Antibody Fv design against an Erysipelotrichaceae post-transcriptional regulator

Target sequence: MNQENIVNDKDVRLALTLKTSQLKREQIKNLTYQQVVKTMKEFVWKQKTVRHVHDAINDIMSLQAATVVAYLSYCAIEKGSSMGLDKIEGVMRGDLDE

Starting Fv, numbered sequentially along each chain: VH: QVQLLQGGAGLLKPSETLSLTCAVYGGSVSDYYWSWIRQPPGKGLEWIGEITPRGRTNYNPSLESRISISVDTSKNQVFLRVRFVTAADTAVYFCSGEKILARTLEIMVIWGQGTMVTVSS VL: DIVMTQSPLSLPVTPGEPASISCRSSQSLIEGDAPDQLVWYLQKPGQAPHLLIYLVSFRASGVPGRFSGSGSGTDFTLKISRVEVEDVGVYYCMQALQSPNTFGQGTKLEIK

Computed backbone of the complex, before any changes:
Amino acid sequence: MNQENIVNDKDVRLALTLKTSQLKREQIKNLTYQQVVKTMKEFVWKQKTVRHVHDAINDIMSLQAATVVAYLSYCAIEKGSSMGLDKIEGVMRGDLDE
Amino acid sequence: QVQLLQGGAGLLKPSETLSLTCAVYGGSVSDYYWSWIRQPPGKGLEWIGEITPRGRTNYNPSLESRISISVDTSKNQVFLRVRFVTAADTAVYFCSGEKILARTLEIMVIWGQGTMVTVSS
Amino acid sequence: DIVMTQSPLSLPVTPGEPASISCRSSQSLIEGDAPDQLVWYLQKPGQAPHLLIYLVSFRASGVPGRFSGSGSGTDFTLKISRVEVEDVGVYYCMQALQSPNTFGQGTKLEIK
């Protein structure tokens, strides 16, 4: 199962939703579902072939806030966009007071 | 199975501080998102606020200046304080715990039995 | 605050018949492609509320299959395919998209 098909799986979508909610409530105030999806597809699974739904769910449910922040920072640097920098700044400002 | 037992003073005078507890049995207070919800007699539910496993609080802006929610991990308890109470604070107060069950992708939600709080005139 | 409006507020039903409860939000609950953060609770007489449905359509553990949720954006529905006597109580929808979380007024389901 390729990475594009696996995020359409009903259980994978549920895991992505629950993890997004968890990270948003605890650490990353402005985190979106799409940012979590992209972190998995373009960062966590970039060098890793995910063949089974169960393995994808395990990866998602173990996702850490630091990994998401690292991905968003990588995206901002890679694109050199002031818009990307603004998004990262807003996300980090909203979640790290703990 | 996890059980919640609520405690605290139920009869207050105006301007006093409401202090409520929610004791957690059969589980760890650190595993849950804790919310307080109140229900005035004969009326609907009002969300007061929450505290996350990491200790981040989110309060209803209408009450934010007067409330605090906290957790004591050594006592395995959740607390609500409401300062400067008035008759408008008369309600049944519930604590509620939410835990994500990662193995099954389920949300488990538990509620305390409720504590009736009356603010006399 | 997002206002949640339920209808009907009173719902007398005959056991064995279907029931449907509507919940409407004052603002769209859509956030990208994620399921909407719309929750249903049941408060049986003399009890605290308990979770029925989360994320619009996911049944909580132990909730019978006769309960189903649907909807998107501003319009949500809880359906009971065949009402049983144990289903009596007050049903609340709640949005968890924005702080403060807000509840509908409740729908009292009772047996005719």
């Amino acid at each position: 199962m390729n990475q594009e098909n696996i995020v359409n799986d009903k259980d994978v979508r549920l895991a992505l939703t629950l993890k997004t909610s968890q990270l948003k409530r605890e650490q990353i105030k402005n985190l979106t579902y799409q940012q979590v999806v992209k972190t998995m597809k373009e960062f966590v699974w970039k060098q890793k072939t995910v063949r089974h739904v169960h393995d994808a769910i395990n990866d998602i449910m173990s996702l850490q806030a630091a990994t998401v922040v690292a991905y968003l920072s990588y995206c901002a640097i890679e694109k050199g966009s002031s818009m990307g920098l603004d998004k990262i700044e807003g996300v980090m400002r909203g979640d790290l007071d703990e | 199975q996890v059980q919640l037992l609520q405690g605290g003073a139920g009869l207050l005078k105006p301007s006093e501080t409401l202090s409520l507890t929610c004791a957690v049995y059969g589980g760890s207070v650190s595993d849950y998102y804790w919310s307080w919800i109140r229900q005035p007699p004969g009326k609907g539910l009002e969300w007061i606020g929450e505290i996350t496993p990491r200790g981040r609080t989110n309060y209803n802006p209408s009450l934010e200046s007067r409330i605090s929610i906290s957790v004591d991990t050594s006592k395995n308890q959740v607390f609500l304080r409401v300062r400067f109470v008035t008759a408008a604070d008369t309600a049944v107060y519930f604590c509620s715990g939410e835990k994500i069950l990662a193995r099954t992708l389920e949300i488990m939600v538990i509620w305390g039995q409720g504590t009736m709080v009356t603010v006399s005139s | 605050d997002i206002v949640m409006t339920q209808s009907p507020l009173s719902l007398p039903v005959t056991p064995g018949e279907p029931a449907s409860i509507s919940c409407r939000s004052s603002q769209s609950l859509i956030e990208g492609d994620a399921p909407d953060q719309l929750v249903w609770y049941l408060q049986k007489p003399g009890q605290a509320p308990h979770l029925l449905i989360y994320l619009v359509s996911f049944r909580a553990s132990g909730v019978p299959g006769r309960f189903s949720g649907s909807g998107s954006g501003t319009d949500f529905t809880l359906k009971i395919s065949r009402v049983e006597v144990e289903d009596v109580g007050v049903y609340y929808c709640m949005q968890a998209l924005q702080s403060p979380n807000t509840f509908g007024q409740g729908t009292k389901l009772e047996i005719k």

All structures and effects described here come from computational prediction, and none has been measured.

Round 1 pairs heavy-chain G55H with light-chain D33W, and predicted binding is about the same. Heavy-chain position 55 makes no steady contact with either residue. In CDR-L1, Asp33 hydrogen bonds to target Gln34 and, through its backbone, to Arg13. Tryptophan instead packs against target Tyr33, perhaps an even trade. The starting design remains the parent.

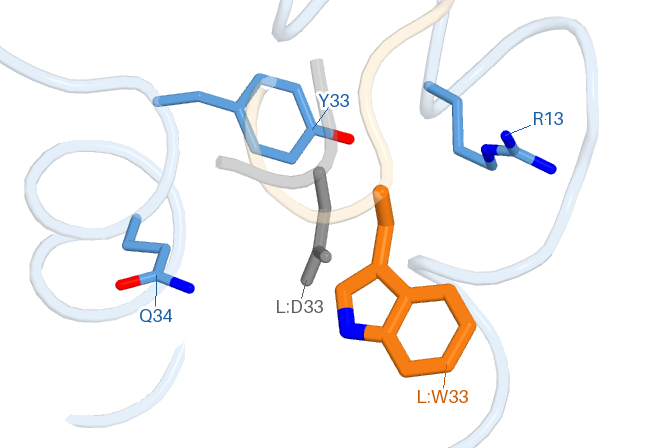
Light-chain D33W near target Arg13, Tyr33 and Gln34, with the old side chain gray, the new one orange and target residues blue. The close-ups each come from a single predicted structure, whose polar contacts are dashed; the text counts only contacts that most of the models share.

In round 2, heavy-chain L105F is predicted to impair binding severely. Leu105 of CDR-H3 sits against a largely hydrophobic helical patch formed by target Asp11, Leu14, Ala15, Leu18, Ile57 and Met61. With phenylalanine, the complex cannot be placed reliably. A rigid ring may fit this patch poorly, though no dependable structure shows how. Leucine stays.

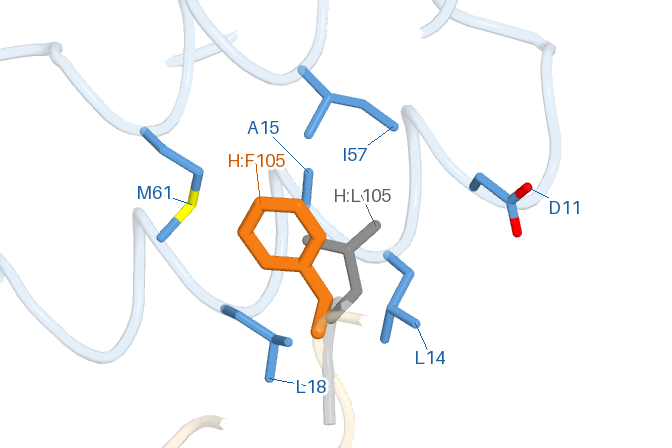
Heavy-chain L105F with target Leu14, Leu18, Ile57 and Met61.

Round 3 tests light-chain E31D, which is predicted to improve binding. Glu31 forms a salt bridge with target Lys24, whereas the shorter aspartate packs against target Tyr33 and hydrogen bonds to its backbone. Light-chain Ala34 also reaches target Thr17, and the heavy-chain Arg54 backbone bonds to target Glu26. A short tether to the main chain may seat CDR-L1 better than a link to a flexible lysine. This design becomes the parent.

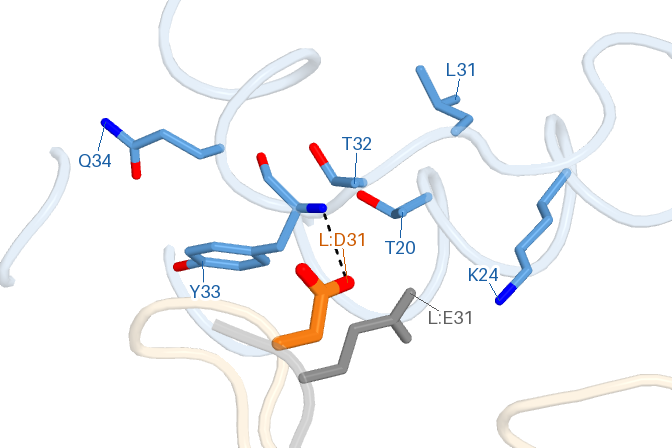
Light-chain E31D with target Lys24, Thr32 and Tyr33.

Heavy-chain Y33F/N58Y, in round 4, leaves predicted binding much as it was. In CDR-H1, Phe33 keeps the packing on target Arg25 and Glu26 and adds Gln22. In CDR-H2, Tyr58 bonds to the backbone of target Arg25, which asparagine only grazed. These gains may be offset in the light chain, where Asp31 and Leu97 lose hydrogen bonds to the target. Neither replacement is kept.

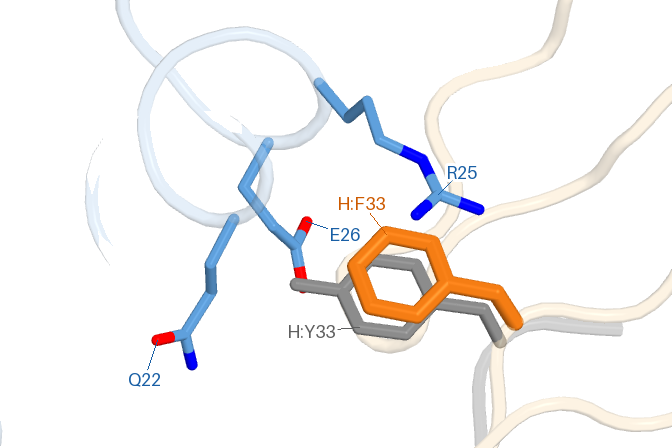
Heavy-chain Y33F with target Gln22, Arg25 and Glu26.

Round 5 makes heavy-chain R56Q, with no clear change in predicted binding. Glutamine packs on target Glu26 just as arginine does, suggesting that this CDR-H2 contact needs no positive charge. Nearby, heavy-chain Asn58 gains a hydrogen bond to the target and Arg54 loses one. The parent is unchanged.

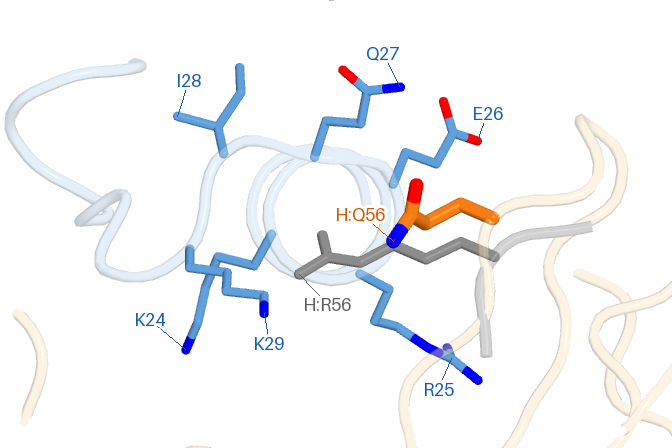
Heavy-chain R56Q with target Arg25, Glu26 and Gln27.

Round 6 combines heavy-chain Y33F/A102Q, and the pair is predicted to improve binding. Phe33 again adds target Gln22 to its contacts. In CDR-H3, Gln102 is long enough to pack on target Met61, which alanine scarcely reached, and Ile100 settles against target Leu18. Broader coverage of the hydrophobic patch is a plausible cause, but neither replacement is tested alone. Both enter the parent.

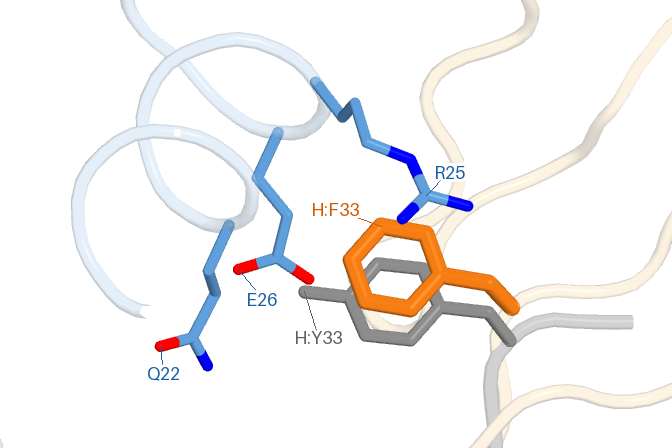
Heavy-chain Y33F beside target Gln22, Arg25 and Glu26.

For round 7, heavy-chain P53V with light-chain D31G is predicted to impair binding greatly. Pro53 of CDR-H2 packs on target Glu26, while valine bonds to it through the backbone. Light-chain Gly31 gives up aspartate's packing on target Thr32 and its bond to the Tyr33 backbone, leaving only a faint contact. Losing that tether could explain the drop, as could loosening a loop that proline held rigid. Both are discarded.

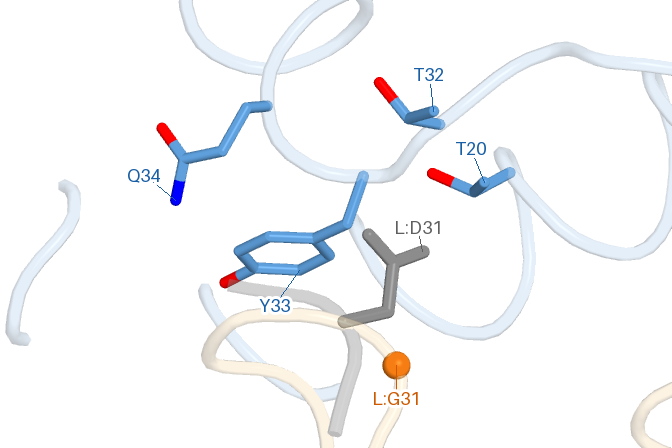
Light-chain D31G with target Thr32 and Tyr33.

Round 8 joins heavy-chain L105K and light-chain D31E, and predicted binding is heavily impaired. Lys105 still reaches target Ile57 and Met61 but loses Leu14, Ala15 and Leu18, and it brings a charge to a nonpolar surface. Light-chain Glu31 reverses the round 3 replacement and only brushes target Lys24, Leu31, Thr32 and Tyr33. Both probably contribute, and the parent stands.

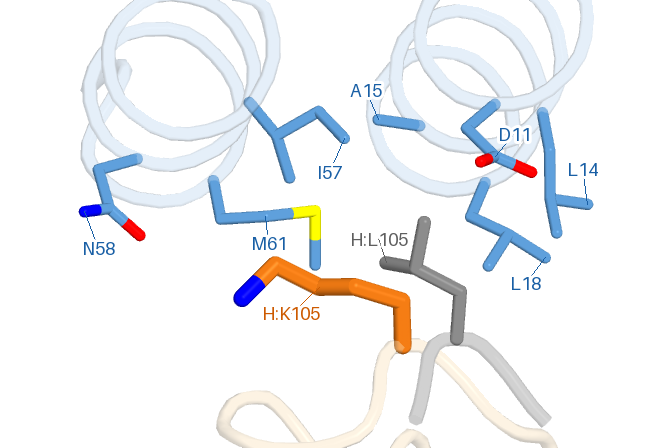
Heavy-chain L105K with target Leu14, Ala15, Leu18, Ile57 and Met61.

In round 9, light-chain P35F is predicted to improve binding by a large margin. Pro35 of CDR-L1 touches only target Thr17. Phenylalanine lies along the helix against Lys10, Arg13, Leu14 and Thr17, and its backbone hydrogen bonds to Thr17. The ring likely covers the leucine and the nonpolar stems of the two basic residues, while removing proline frees a backbone NH. Phe35 is carried forward in the new parent.

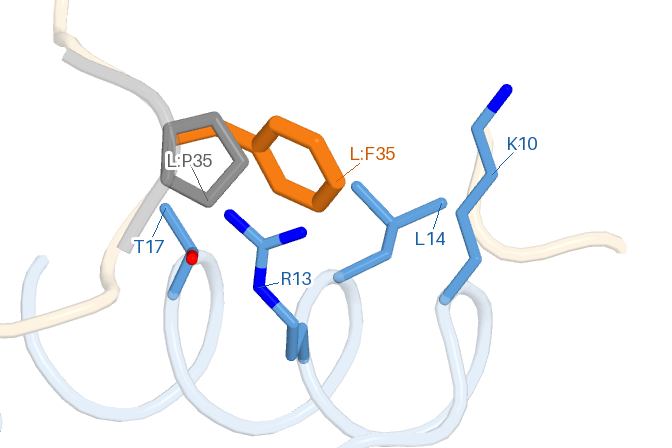
Light-chain P35F with target Lys10, Arg13, Leu14 and Thr17.

Light-chain D33S follows in round 10 and is predicted to impair binding. Serine keeps the packing on target Tyr33 but loses the backbone bond to Arg13. Light-chain Asp31 also lets go of target Thr32 and the Tyr33 backbone. Tryptophan lost the Arg13 bond without a net penalty in an earlier parent, so the wider disturbance of CDR-L1 may matter more. Aspartate is retained.

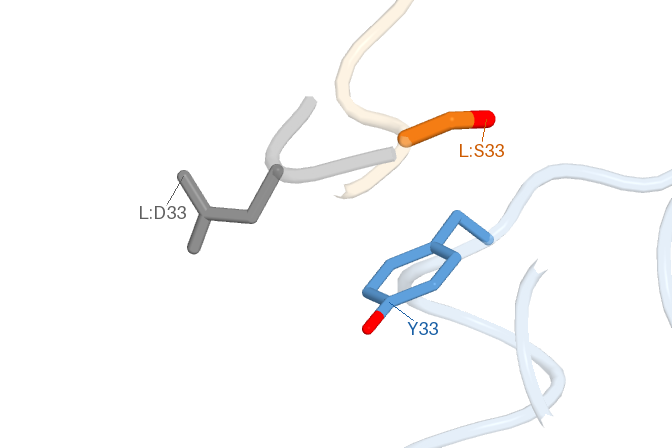
Light-chain D33S near target Tyr33, with the old binder laid onto the new pose.

Round 11 tries light-chain F58G, and binding is predicted to hold steady. Phe58 of CDR-L2 packs on target Lys10 and Leu14, contacts that vanish with glycine. The ring may be dispensable because light-chain Phe35 covers the same residues, or because light-chain Gln37 gains a hydrogen bond to target Ser21. The parent keeps Phe58.

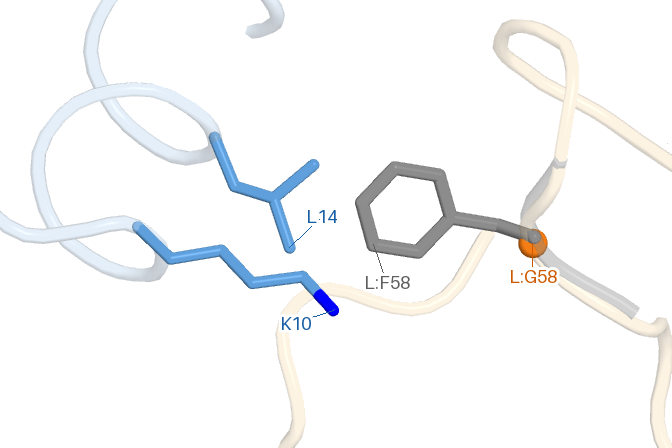
Light-chain F58G with target Lys10 and Leu14.

With heavy-chain I107L and light-chain D33N, round 12 is predicted to impair binding. Ile107 of CDR-H3 packs on target Leu18, but leucine, branched differently, finds no lasting contact. Light-chain Asn33, like serine, stays on target Tyr33 and loses the Arg13 bond. Heavy-chain Arg56 and Asn58 also lose bonds to the target backbone. The two effects cannot be separated, and neither replacement is adopted.

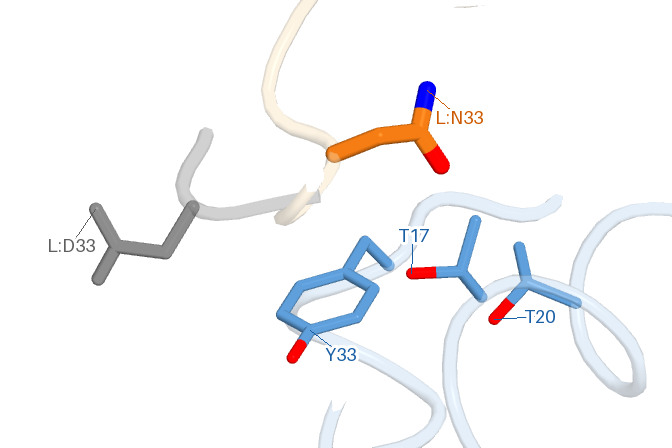
Light-chain D33N near target Thr17, Thr20 and Tyr33, with the old binder laid onto the new pose.

Round 13 makes light-chain D31N alone, and predicted binding is impaired. Asparagine is almost the size of aspartate, yet it loses target Thr32 and the backbone bond to Tyr33, which it now only skims. Together with glutamate and glycine, this suggests that the site needs both a short reach and a carboxylate, a strong acceptor for a backbone NH. Asp31 stays.

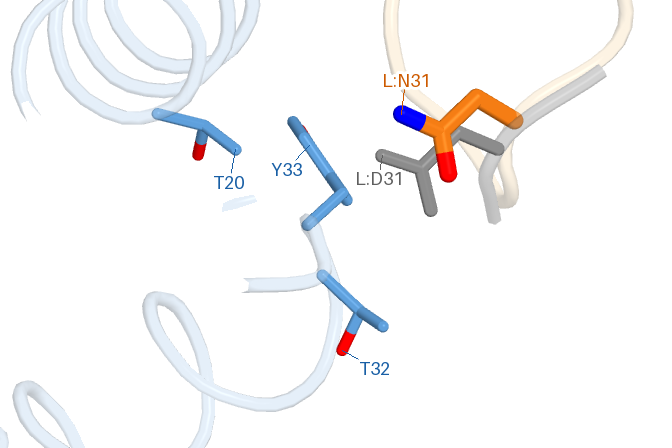
Light-chain D31N with target Thr20, Thr32 and Tyr33.

Heavy-chain I100Y/L105Y, in round 14, is predicted to impair binding. Tyr100 keeps isoleucine's contact with target Leu18, adds Ser21 and Gln22, and hydrogen bonds to Ser21 and Arg25. Tyr105 picks up target Asp11 but loses Ala15 and Leu18, while heavy-chain Arg56 and Asn58 lose their backbone bonds to the target. A poor aromatic fit at 105 would agree with round 2, although Tyr100 is never tested separately. The parent is unchanged.

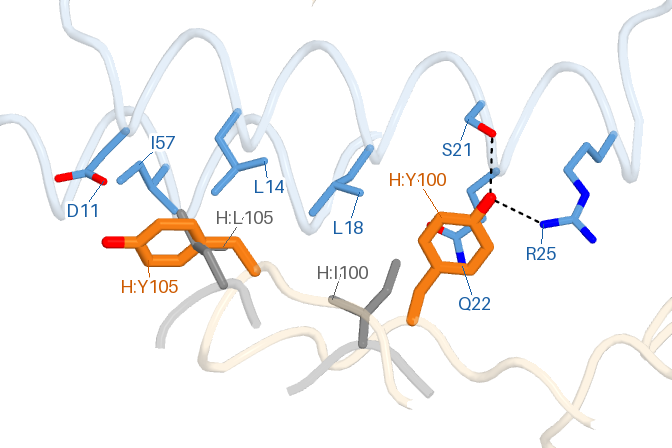
Heavy-chain I100Y/L105Y with target Leu14, Leu18, Ser21, Gln22 and Arg25.

Round 15 brings heavy-chain R56Y together with light-chain F58I, and predicted binding barely moves. Tyr56 still packs on target Glu26, but trades arginine's bonds to the Lys24 and Arg25 backbone for packing and a hydrogen bond at Gln27. Light-chain Ile58 leaves target Lys10 and hardly meets Leu14. Both positions appear tolerant, as in rounds 5 and 11. Neither replacement is carried forward.

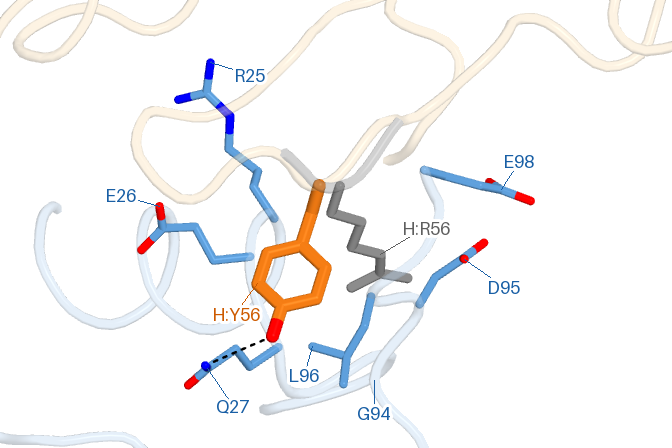
Heavy-chain R56Y with target Arg25, Glu26 and Gln27.

In round 16, heavy-chain R54K has little predicted effect on binding. Arg54 of CDR-H2 packs on target Glu26 and Gln27 and forms a salt bridge with Glu26. Lysine loses Glu26 and lies against target Gln27 and Glu98. Keeping a positive charge near acidic residues may be enough, or the salt bridge may add little. The parent retains arginine.

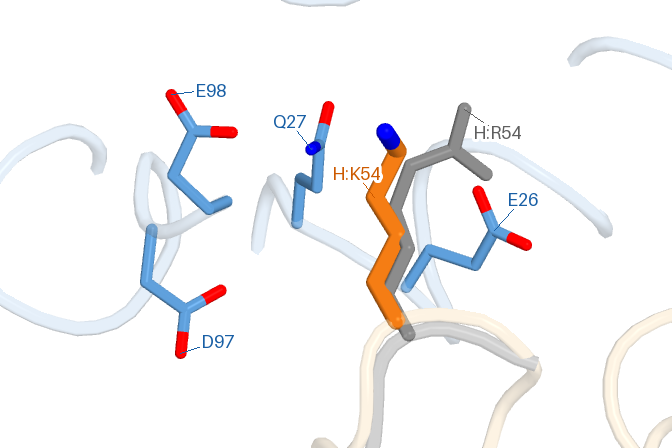
Heavy-chain R54K with target Glu26, Gln27 and Glu98.

Round 17 tests light-chain F35Y, and binding is predicted to stay level. Tyrosine preserves the packing on target Arg13, Leu14 and Thr17 and the backbone bond to Thr17. It hydrogen bonds to the backbone of target Lys10, while light-chain Phe58 loses its contact with that residue. The ring seems to supply the benefit, with little added by the hydroxyl. Phenylalanine remains.

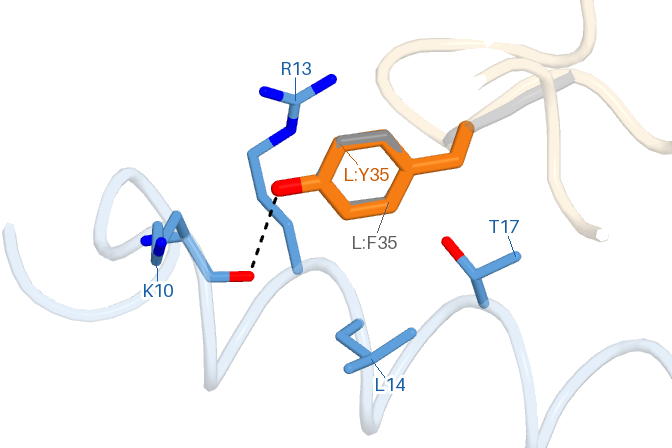
Light-chain F35Y with target Lys10, Arg13, Leu14 and Thr17.

The best design is the parent made in round 9, carrying heavy-chain Y33F/A102Q and light-chain E31D/P35F. Its interface is modelled with confidence, and it is predicted to bind far better than the starting Fv.

Final sequence: VH: QVQLLQGGAGLLKPSETLSLTCAVYGGSVSDYFWSWIRQPPGKGLEWIGEITPRGRTNYNPSLESRISISVDTSKNQVFLRVRFVTAADTAVYFCSGEKILQRTLEIMVIWGQGTMVTVSS VL: DIVMTQSPLSLPVTPGEPASISCRSSQSLIDGDAFDQLVWYLQKPGQAPHLLIYLVSFRASGVPGRFSGSGSGTDFTLKISRVEVEDVGVYYCMQALQSPNTFGQGTKLEIK

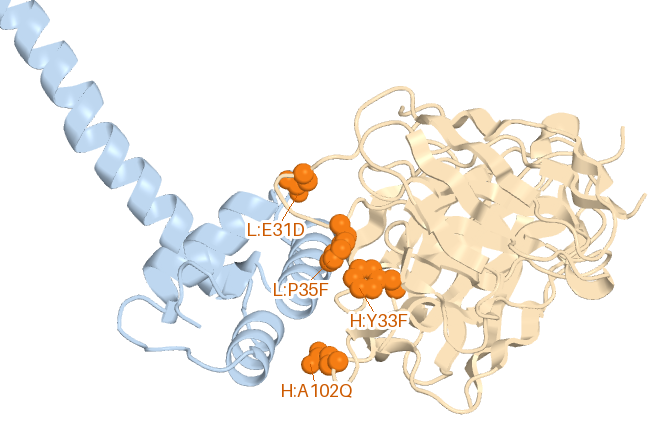
The whole final complex, with the target pale blue, the binder pale orange and side chains that differ from the start as orange spheres.

The predictions favor nonpolar coverage of the target's helical face. On the patch around target Leu14, Leu18, Ile57 and Met61, they favor leucine at heavy-chain 105, flanked by Ile100, Ile107 and Gln102. Along target Lys10, Arg13, Leu14 and Thr17, they favor phenylalanine or tyrosine at light-chain 35. Beside target Tyr33, they favor aspartate at light-chain 31 to bond with the backbone, with Asp33 kept nearby.

At target Arg25 and Glu26, the favored design packs heavy-chain Phe33 against both and keeps salt bridges from heavy-chain Glu50 and Glu98 to Arg25, though those two acids are never varied. Heavy-chain 54 accepts lysine, and heavy-chain 56 and light-chain 58 tolerate quite different side chains. The predictions argue against aromatic or charged residues at heavy-chain 105, against lengthening, neutralizing or removing the light-chain Asp31 side chain, and against serine or possibly asparagine at light-chain 33.